# A nanobody against a Marinobacter ArsR family regulator

The target is an ArsR family transcriptional regulator from an unclassified Marinobacter, possibly just one domain of it. Its site combines a hydrophobic helix end and loop with neighbouring strands and charged helical surfaces.

Target sequence: MKKEAPAATAKRLRKYITPRHRRLIVALLIGPLPRETADRVAGASNSPHYIRDLRDKFHLNIYTERVERIDRDGHSTRPGIYHLQADSRELAELLISSALPDWPTPDDDTRG

Starting nanobody: QVQLQESGGGLVQAGGSLRLSCAASGNISKNKVYGWYRQAPGKERELVAGILSSGNTAYADSVKGRFTISRDNAKNTVYLQMNSLKPEDTAVYYCAVRDLRRSPTLGDPFYWGQGTQVTVSS

Structure prediction before any mutation:
Amino acid sequence: MKKEAPAATAKRLRKYITPRHRRLIVALLIGPLPRETADRVAGASNSPHYIRDLRDKFHLNIYTERVERIDRDGHSTRPGIYHLQADSRELAELLISSALPDWPTPDDDTRG
Amino acid sequence: QVQLQESGGGLVQAGGSLRLSCAASGNISKNKVYGWYRQAPGKERELVAGILSSGNTAYADSVKGRFTISRDNAKNTVYLQMNSLKPEDTAVYYCAVRDLRRSPTLGDPFYWGQGTQVTVSS
């Protein structure tokens, strides 16, 4: 079984990133993302579909934190809050950097 | 404990500019992500801009080209330069920081500022 480096994975998969996926990745990189907020960020009422894509197709480790509450029908529910895991931060950044990854600047040449 | 101190809000005429600042203090790592969010009356809080640990920036479409996020790592401070302000930019603006040093099992701690009011009059 082979493990691909994040840069190679991103180069292969970046072309499949849609604007909705990109908005979700950016939001996840910035902070915790409640399911209701994810719907707004994606611009669709089916944000769990895009989160599943991020996990399954784009290989991002996204942890779902459960917060218990009672829904309008009286049932206990645990709505999710999505957290991008630390081991996926590099891949996530590479996936959304379509404008910058191939754009060497003088500052890139000074990187240690 | 991390505290965020926002400044720079106020009342400005449409077409004007404001610069928001947010200084992070306390036990925070060098590896962090800053965000600016805003919440208008009757609306949900929305992401406006973020600056990632790599230095890469991202913007909501509604502010792209008008707002610029930047940071000063030596001061643990993030800025939002807001130009060409419109009445629809009226909101409470919150800075936020995600501390990237935490282990995967604890998640990354996330801290909000108290918010600063920006009001854009026509």
């Amino acid at each position: 079984m082979k493990k691909e480096a994040p840069a190679a994975t991103a180069k292969r998969l970046r072309k499949y990133i849609t604007p909705r996926h990109r908005r979700l990745i950016v939001a996840l990189l910035i902070g915790p993302l409640p399911r209701e907020t994810a719907d707004r960020v994606a611009g669709a009422s089916n944000s769990p579909h895009y989160i599943r894509d991020l996990r399954d197709k784009f290989h991002l480790n996204i942890y779902t934190e459960r917060v218990e509450r009672i829904d309008r029908d009286g049932h206990s529910t645990r709505p999710g809050i999505y957290h991008l895991q630390a081991d996926s931060r590099e891949l996530a950044e590479l996936l959304i950097s379509s404008a910058l990854p191939d754009w060497p600047t003088p500052d890139d040449d000074t990187r240690g | 404990q991390v505290q965020l101190q926002e400044s720079g809000g106020g009342l400005v005429q449409a077409g004007g500019s404001l610069r928001l600042s947010c200084a992070a203090s306390g036990n925070i790592s060098k590896n962090k992500v800053y965000g600016w969010y805003r919440q208008a009356p009757g609306k949900e809080r929305e992401l406006v801009a973020g600056i990632l640990s790599s230095g890469n920036t991202a913007y909501a479409d509604s502010v792209k080209g008008r707002f610029t996020i930047s940071r000063d790592n030596a001061k643990n401070t993030v800025y939002l330069q807001m130009n060409s302000l419109k009445p629809e930019d009226t909101a409470v603006y919150y800075c936020a920081v995600r501390d990237l040093r935490r282990s995967p099992t604890l998640g990354d701690p996330f801290y909000w500022g108290q918010g600063t009011q920006v009001t854009v009059s026509s």

All structures and outcomes here are model predictions, and experiments might show otherwise. Numbering is sequential along each chain, not by an antibody scheme. Residues belong to the binder unless marked as the target's.

## G35S, N56D, R98M and L100M

In CDR3, R98 hydrogen-bonds to the backbone of target L28 and L29, and L100 packs against target R89. G35 grazes target I30, and N56 grazes the target's own L100. Predicted binding is greatly diminished by these edits, and the start remains the running best.

No reliable pose emerges. Methionine's side chain cannot replace arginine's hydrogen bonds, which may contribute.

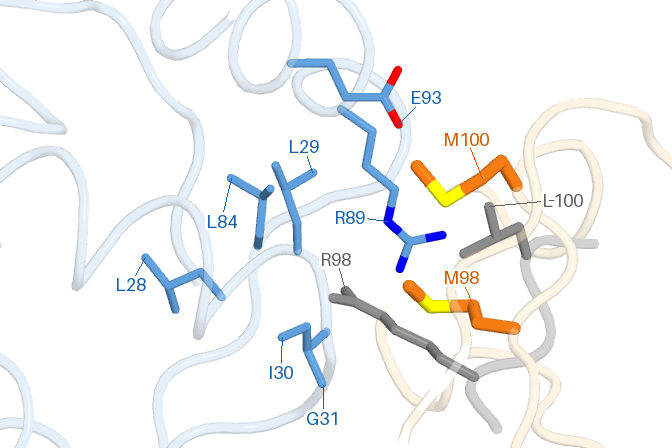
R98M and L100M near target L28, L29 and R89, with old side chains gray, new ones orange and target residues blue. In every panel, a dashed line is a polar contact in that particular model; the text goes by what most predictions agree on, which may be fewer bonds.

## I28T, L100R, P104R and F110M

L100 rests against target R89 and F110 against target G31 and P32, while I28 and P104 lack steady contacts. The predicted effect is an impairment.

Without a dependable pose, the loss cannot be traced to any one edit.

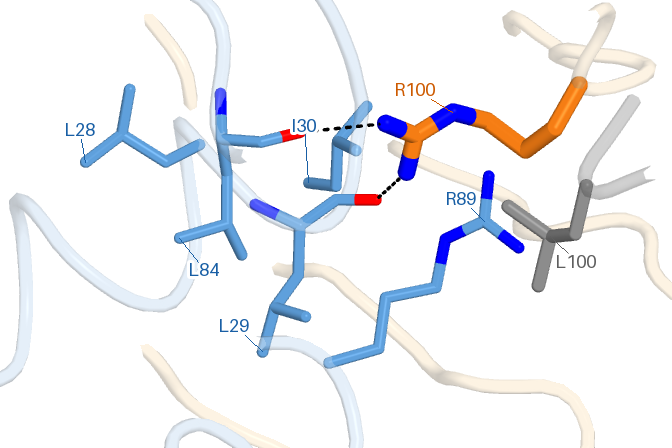
L100R with target L29, L84 and R89.

## N31I, V33A, L106R and G107S

Only V33, in CDR1, has a steady contact, with target I30. The combined change greatly helps predicted binding, and this mutant becomes the running best.

The pose shifts. A33 still meets target I30, and I31 has no steady partner. R106 packs against target Y63 and pairs backbones with target A86, while S107 hydrogen-bonds to the backbone of target L84. K32 gains a salt bridge to target E93, and L52 reaches target V26 and I30. A new CDR3 anchor plausibly explains the gain, though no edit is isolated.

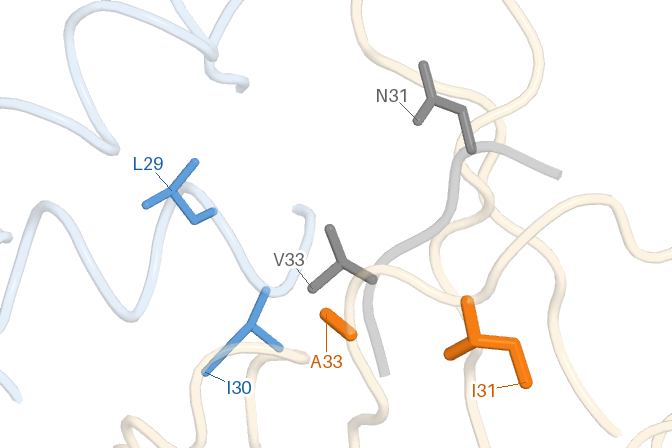
V33A and N31I with target L29 and I30.

## L100F, T105S, R106P and S107G

L100 lies against target R89, T105 brushes target Q85, and R106 and S107 hold the target's backbone at A86 and L84. This mutant is expected to bind far less avidly than the running best.

In a shifted pose, F100 packs against target L29, A86 and R89, but positions 105–107 disengage and the K32 and D108 salt bridges disappear. Proline lacks a backbone NH and glycine a hydroxyl, so the anchor probably unravels.

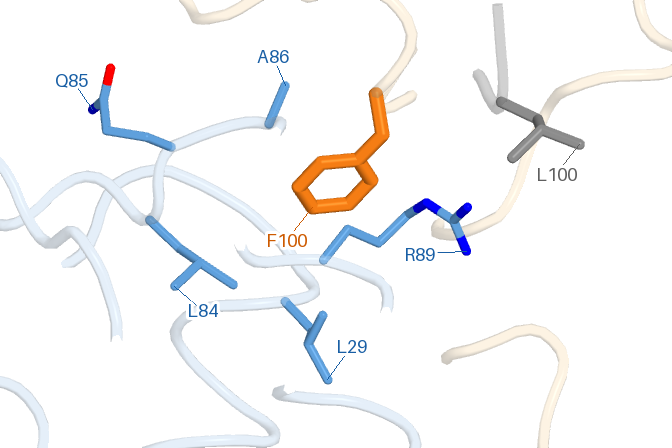
L100F near target L29, A86 and R89, with the old binder laid onto the new pose.

## A33D, G35R, N56P and R98D

A33 and, faintly, G35 touch target I30. N56 hydrogen-bonds to target R22, and R98 to the backbone of target L29 and I30. Modelled binding is sharply diminished.

No credible pose is found. Charges beside a hydrophobic isoleucine are probably costly, and aspartate cannot donate arginine's hydrogen bonds.

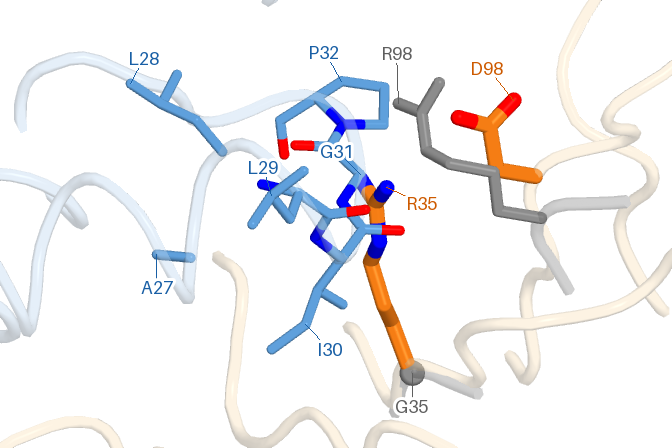
R98D and G35R near target L29 and I30, overlaid on the earlier design's pose.

## K32S and L100R

K32 forms a salt bridge with target E93, and L100 packs against target R89. The prediction is an improvement, and both edits join the running best.

S32 has no steady contact. R100 takes over the bridge to target E93 and still packs against target R89, despite their like charges. Arginine's length seems to let it do both jobs. L100R also appeared in an earlier, losing mutant, so its value may depend on the accompanying residues.

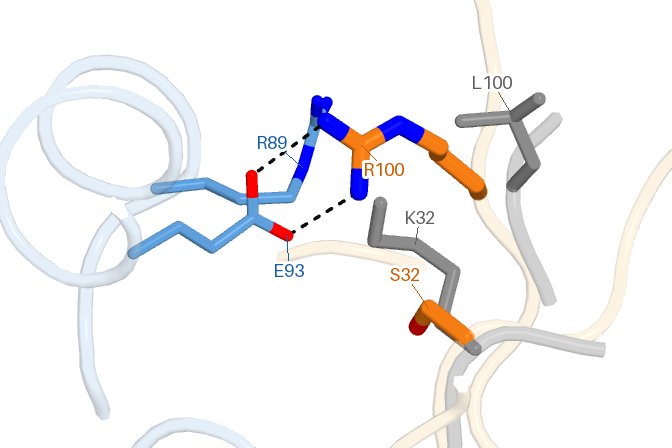
L100R and K32S with target R89 and E93.

## S32K, A33P, R100F and S107G

S32 has no steady partner, A33 touches target I30, R100 bridges to target E93, and S107 bonds to target L84. The change badly hurts predicted binding.

The pose moves. P33 and F100 add packing against target L29, but K32 does not recover its bridge and G107 disengages. Again, hydrophobic contact seems a poor exchange for polar bonds.

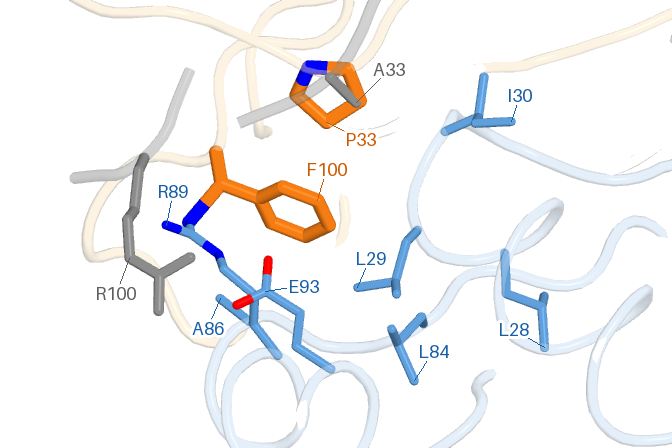
R100F and A33P with target L29, I30, R89 and E93.

## Y34W and G50D

Y34 in CDR1 and G50 in CDR2 both skim target I30. This mutant is predicted to bind much less avidly than the running best.

Its pose is unresolved. Aspartate may put bulk and charge where there is room for neither, although tryptophan could also contribute.

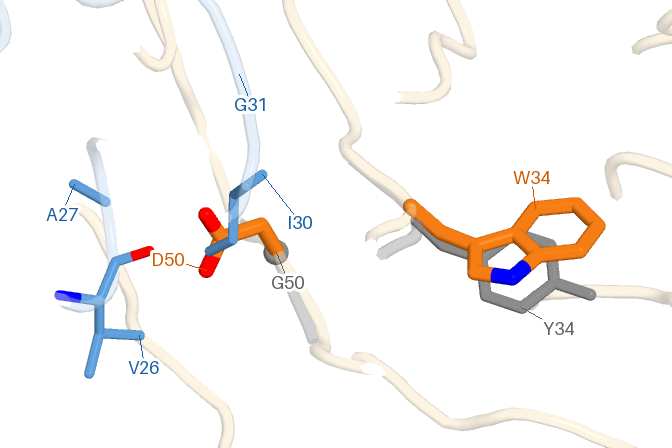
G50D and Y34W near target I30, overlaid on the earlier design's pose.

## Y59R, T105I, S107F and D108F

Y59 grazes target R40 and V41, and T105 grazes target A86. S107 bonds to target L84, and D108 pairs with target R89. Computed binding is diminished.

R59 and I105 remain peripheral. F107 packs against target Y63, H83 and Q85, and F108 against target L84, A86 and R89. The rings apparently fail to repay the lost hydrogen bond and salt bridge.

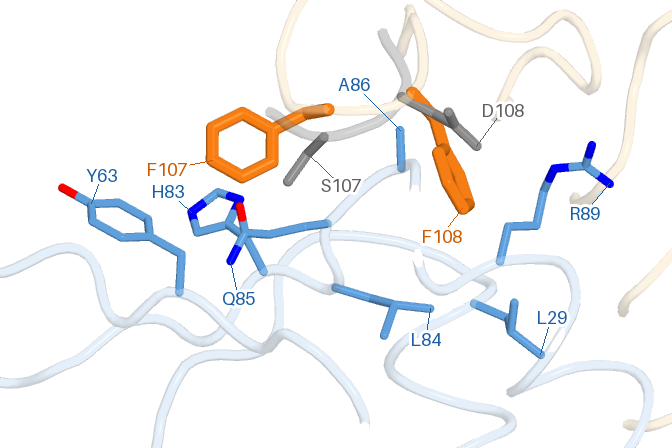
D108F and S107F with target Y63, H83, L84 and R89.

## L52P and R106L

L52 covers target V26, L29 and I30, while R106 lies against target Y63 and Q85 and pairs with target A86. The modelled result is an impairment.

Both replacements keep those partners, so local contacts explain little. The pose shifts, however, and framework Y37 and D61 lose hydrogen bonds to target P32 and R40, which may account for the decline.

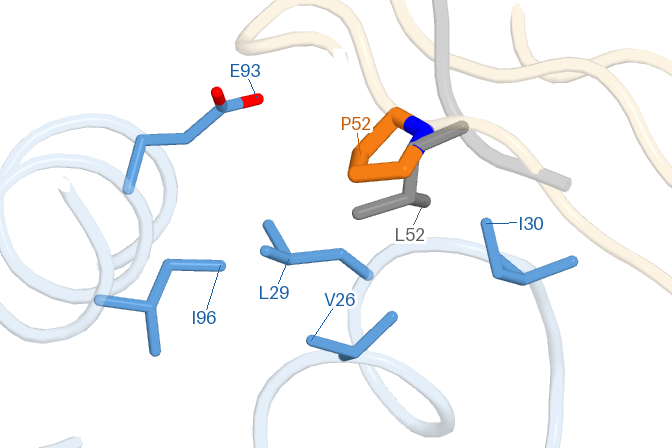
L52P with target V26, L29 and I30.

## N56D, R106E, S107P and F110L

N56 touches target R22 and V26, R106 and S107 form the CDR3 anchor, and F110 covers target G31 and P32. The change hurts predicted binding.

D56 gains a salt bridge to target R22, but E106 and P107 lose the anchor's hydrogen bonds, and L110 keeps only target P32. These losses probably outweigh the new ion pair.

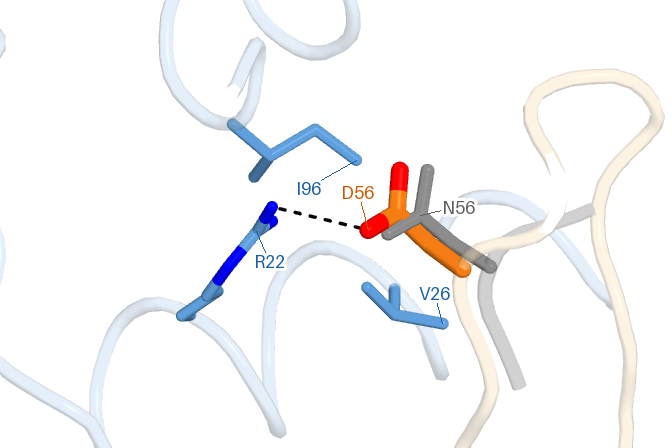
N56D with target R22 and V26.

## Y34W, R101F, R106K and F110G

Y34 and R101 brush target I30 and R89, respectively. R106 packs against target Y63 and Q85, and F110 against target G31 and P32. This mutant is expected to bind less avidly than the running best.

The pose shifts, with W34 and F101 still marginal. K106 merely grazes target E65, G110 disengages, and the R100 salt bridge and S107 hydrogen bond vanish. Positive charge alone appears insufficient at 106.

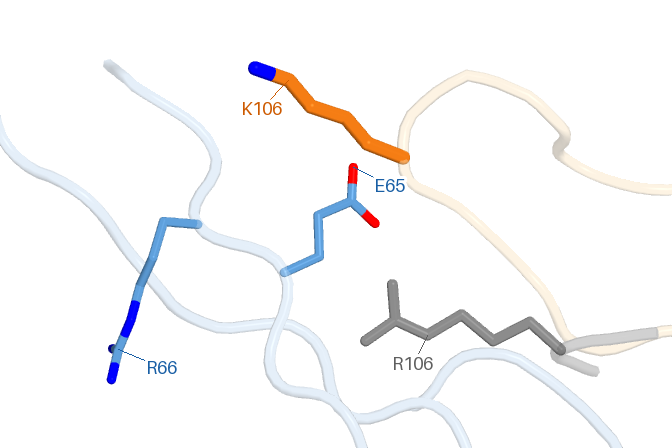
R106K near target E65 and R66, with the old binder laid onto the new pose.

## I51V, L52V, R106H and D108N

I51 skims target I30, and L52 spans target V26, L29 and I30. R106 packs against target Y63 and Q85, and D108 bridges to target R89. Predicted binding is severely diminished.

V51 stays marginal, V52 retains only target L29, and H106 keeps just the backbone bond to target A86. Neutral N108 loses the salt bridge. Reduced reach and lost charge probably compound each other.

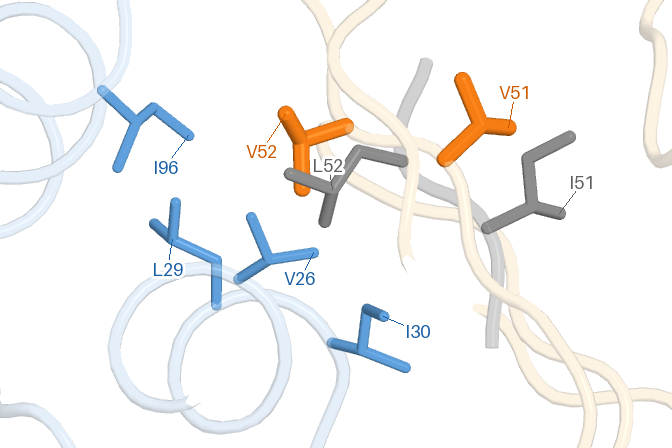
L52V and I51V with target V26, L29 and I30.

## G50N and D108N

G50 lies close to target I30, and D108 pairs with target R89. The prediction is a large impairment.

No trustworthy pose forms. D108N allowed one in the previous mutant, as Y34W did earlier, so suspicion falls on replacing G50 both here and in the G50D mutant.

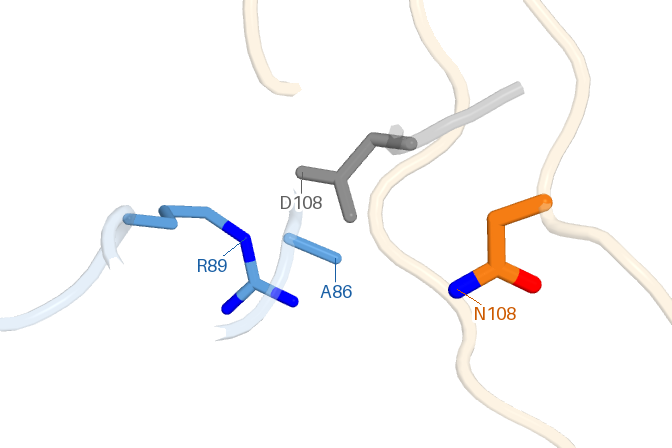
D108N near target A86 and R89, overlaid on the earlier design's pose.

## I51A, N56T, R100K and S107H

I51 grazes target I30, while N56, R100 and S107 make polar bonds to target R22, E93 and L84, respectively. The change hurts modelled binding.

A51 stays marginal, and T56 retains only packing against target V26. K100 remains beside target R89 without bridging to target E93, perhaps leaving repulsion uncompensated. H107 hydrogen-bonds to target Y63 instead, apparently without making up the difference.

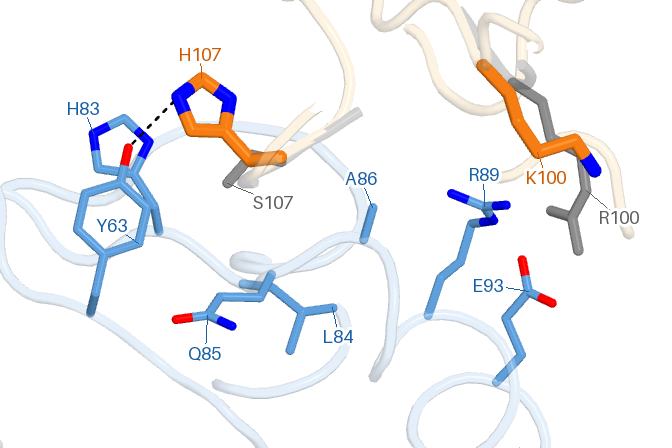
S107H and R100K with target Y63, H83, R89 and E93.

## G35Y, L52Y, R98Q and R106W

G35 and L52 adjoin target I30, R98 bonds to the backbone of target L28 and L29, and R106 rests against target Y63 and Q85. This mutant is predicted to bind far less avidly than the running best.

The pose is again undetermined, possibly through aromatic crowding. Every mutant replacing G35 or R98 loses its pose, but they always change together, so their roles cannot be separated.

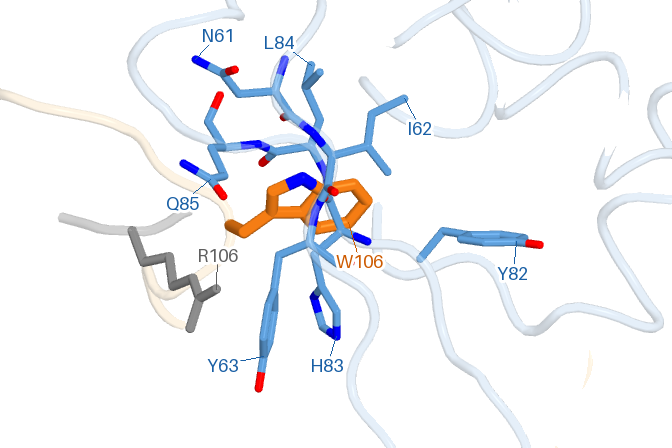
R106W near target Y63 and Q85, overlaid on the earlier design's pose.

## A33G, P104S, T105S and S107P

A33 touches target I30, P104 has no steady partner, T105 grazes target A86, and S107 bonds to target L84. Predicted binding is diminished.

S104 and S105 gain backbone hydrogen bonds along target Q85–D87. However, G33 disengages, P107 trades its bond for packing against target H83, and D61 releases target R40. The new bonds seem not to cover these losses.

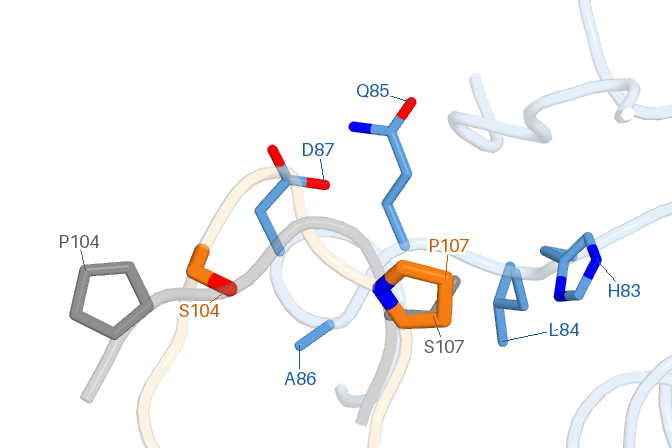
S107P and P104S with target H83 through D87.

## What the target wants

The overall best is the K32S and L100R mutant, which also carries N31I, V33A, L106R and G107S. Its interface is confidently modelled, and it is predicted to bind far better than the start.

Final nanobody: QVQLQESGGGLVQAGGSLRLSCAASGNISKISAYGWYRQAPGKERELVAGILSSGNTAYADSVKGRFTISRDNAKNTVYLQMNSLKPEDTAVYYCAVRDRRRSPTRSDPFYWGQGTQVTVSS

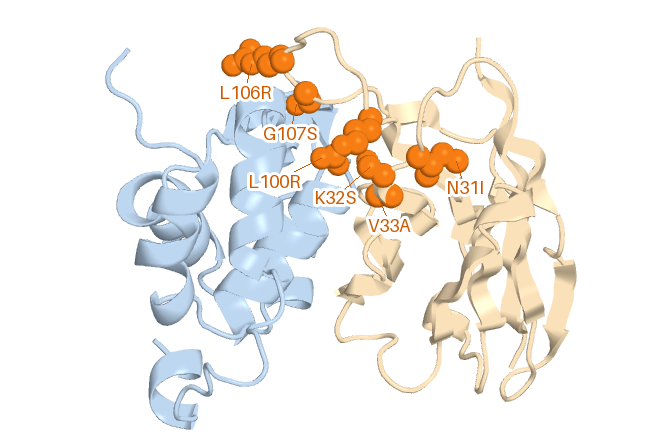
The final complex, with the target pale blue, the binder pale orange and side chains differing from the start as orange spheres.

Around target V26–P32, the predictions favor fitted hydrophobic packing from small A33, aliphatic L52 and aromatic F110, edged by hydrogen bonds from R98 and N56. Along target L84–A86, they favor long R106, which also packs against target Y63, and small, polar S107. Target R89 and E93 are best met by acidic D108 and basic R100. The framework adds packing from L47, hydrogen bonds from Y37 and D61, and salt bridges from E44 and E46 to target R69 and R40.

The predictions argue against enlarging G35 or G50, replacing R98, shortening residue 106, neutralizing D108, or trading polar bonds at 100 and 107 for aromatic packing. Because the edits come in groups, each single-position preference remains an inference.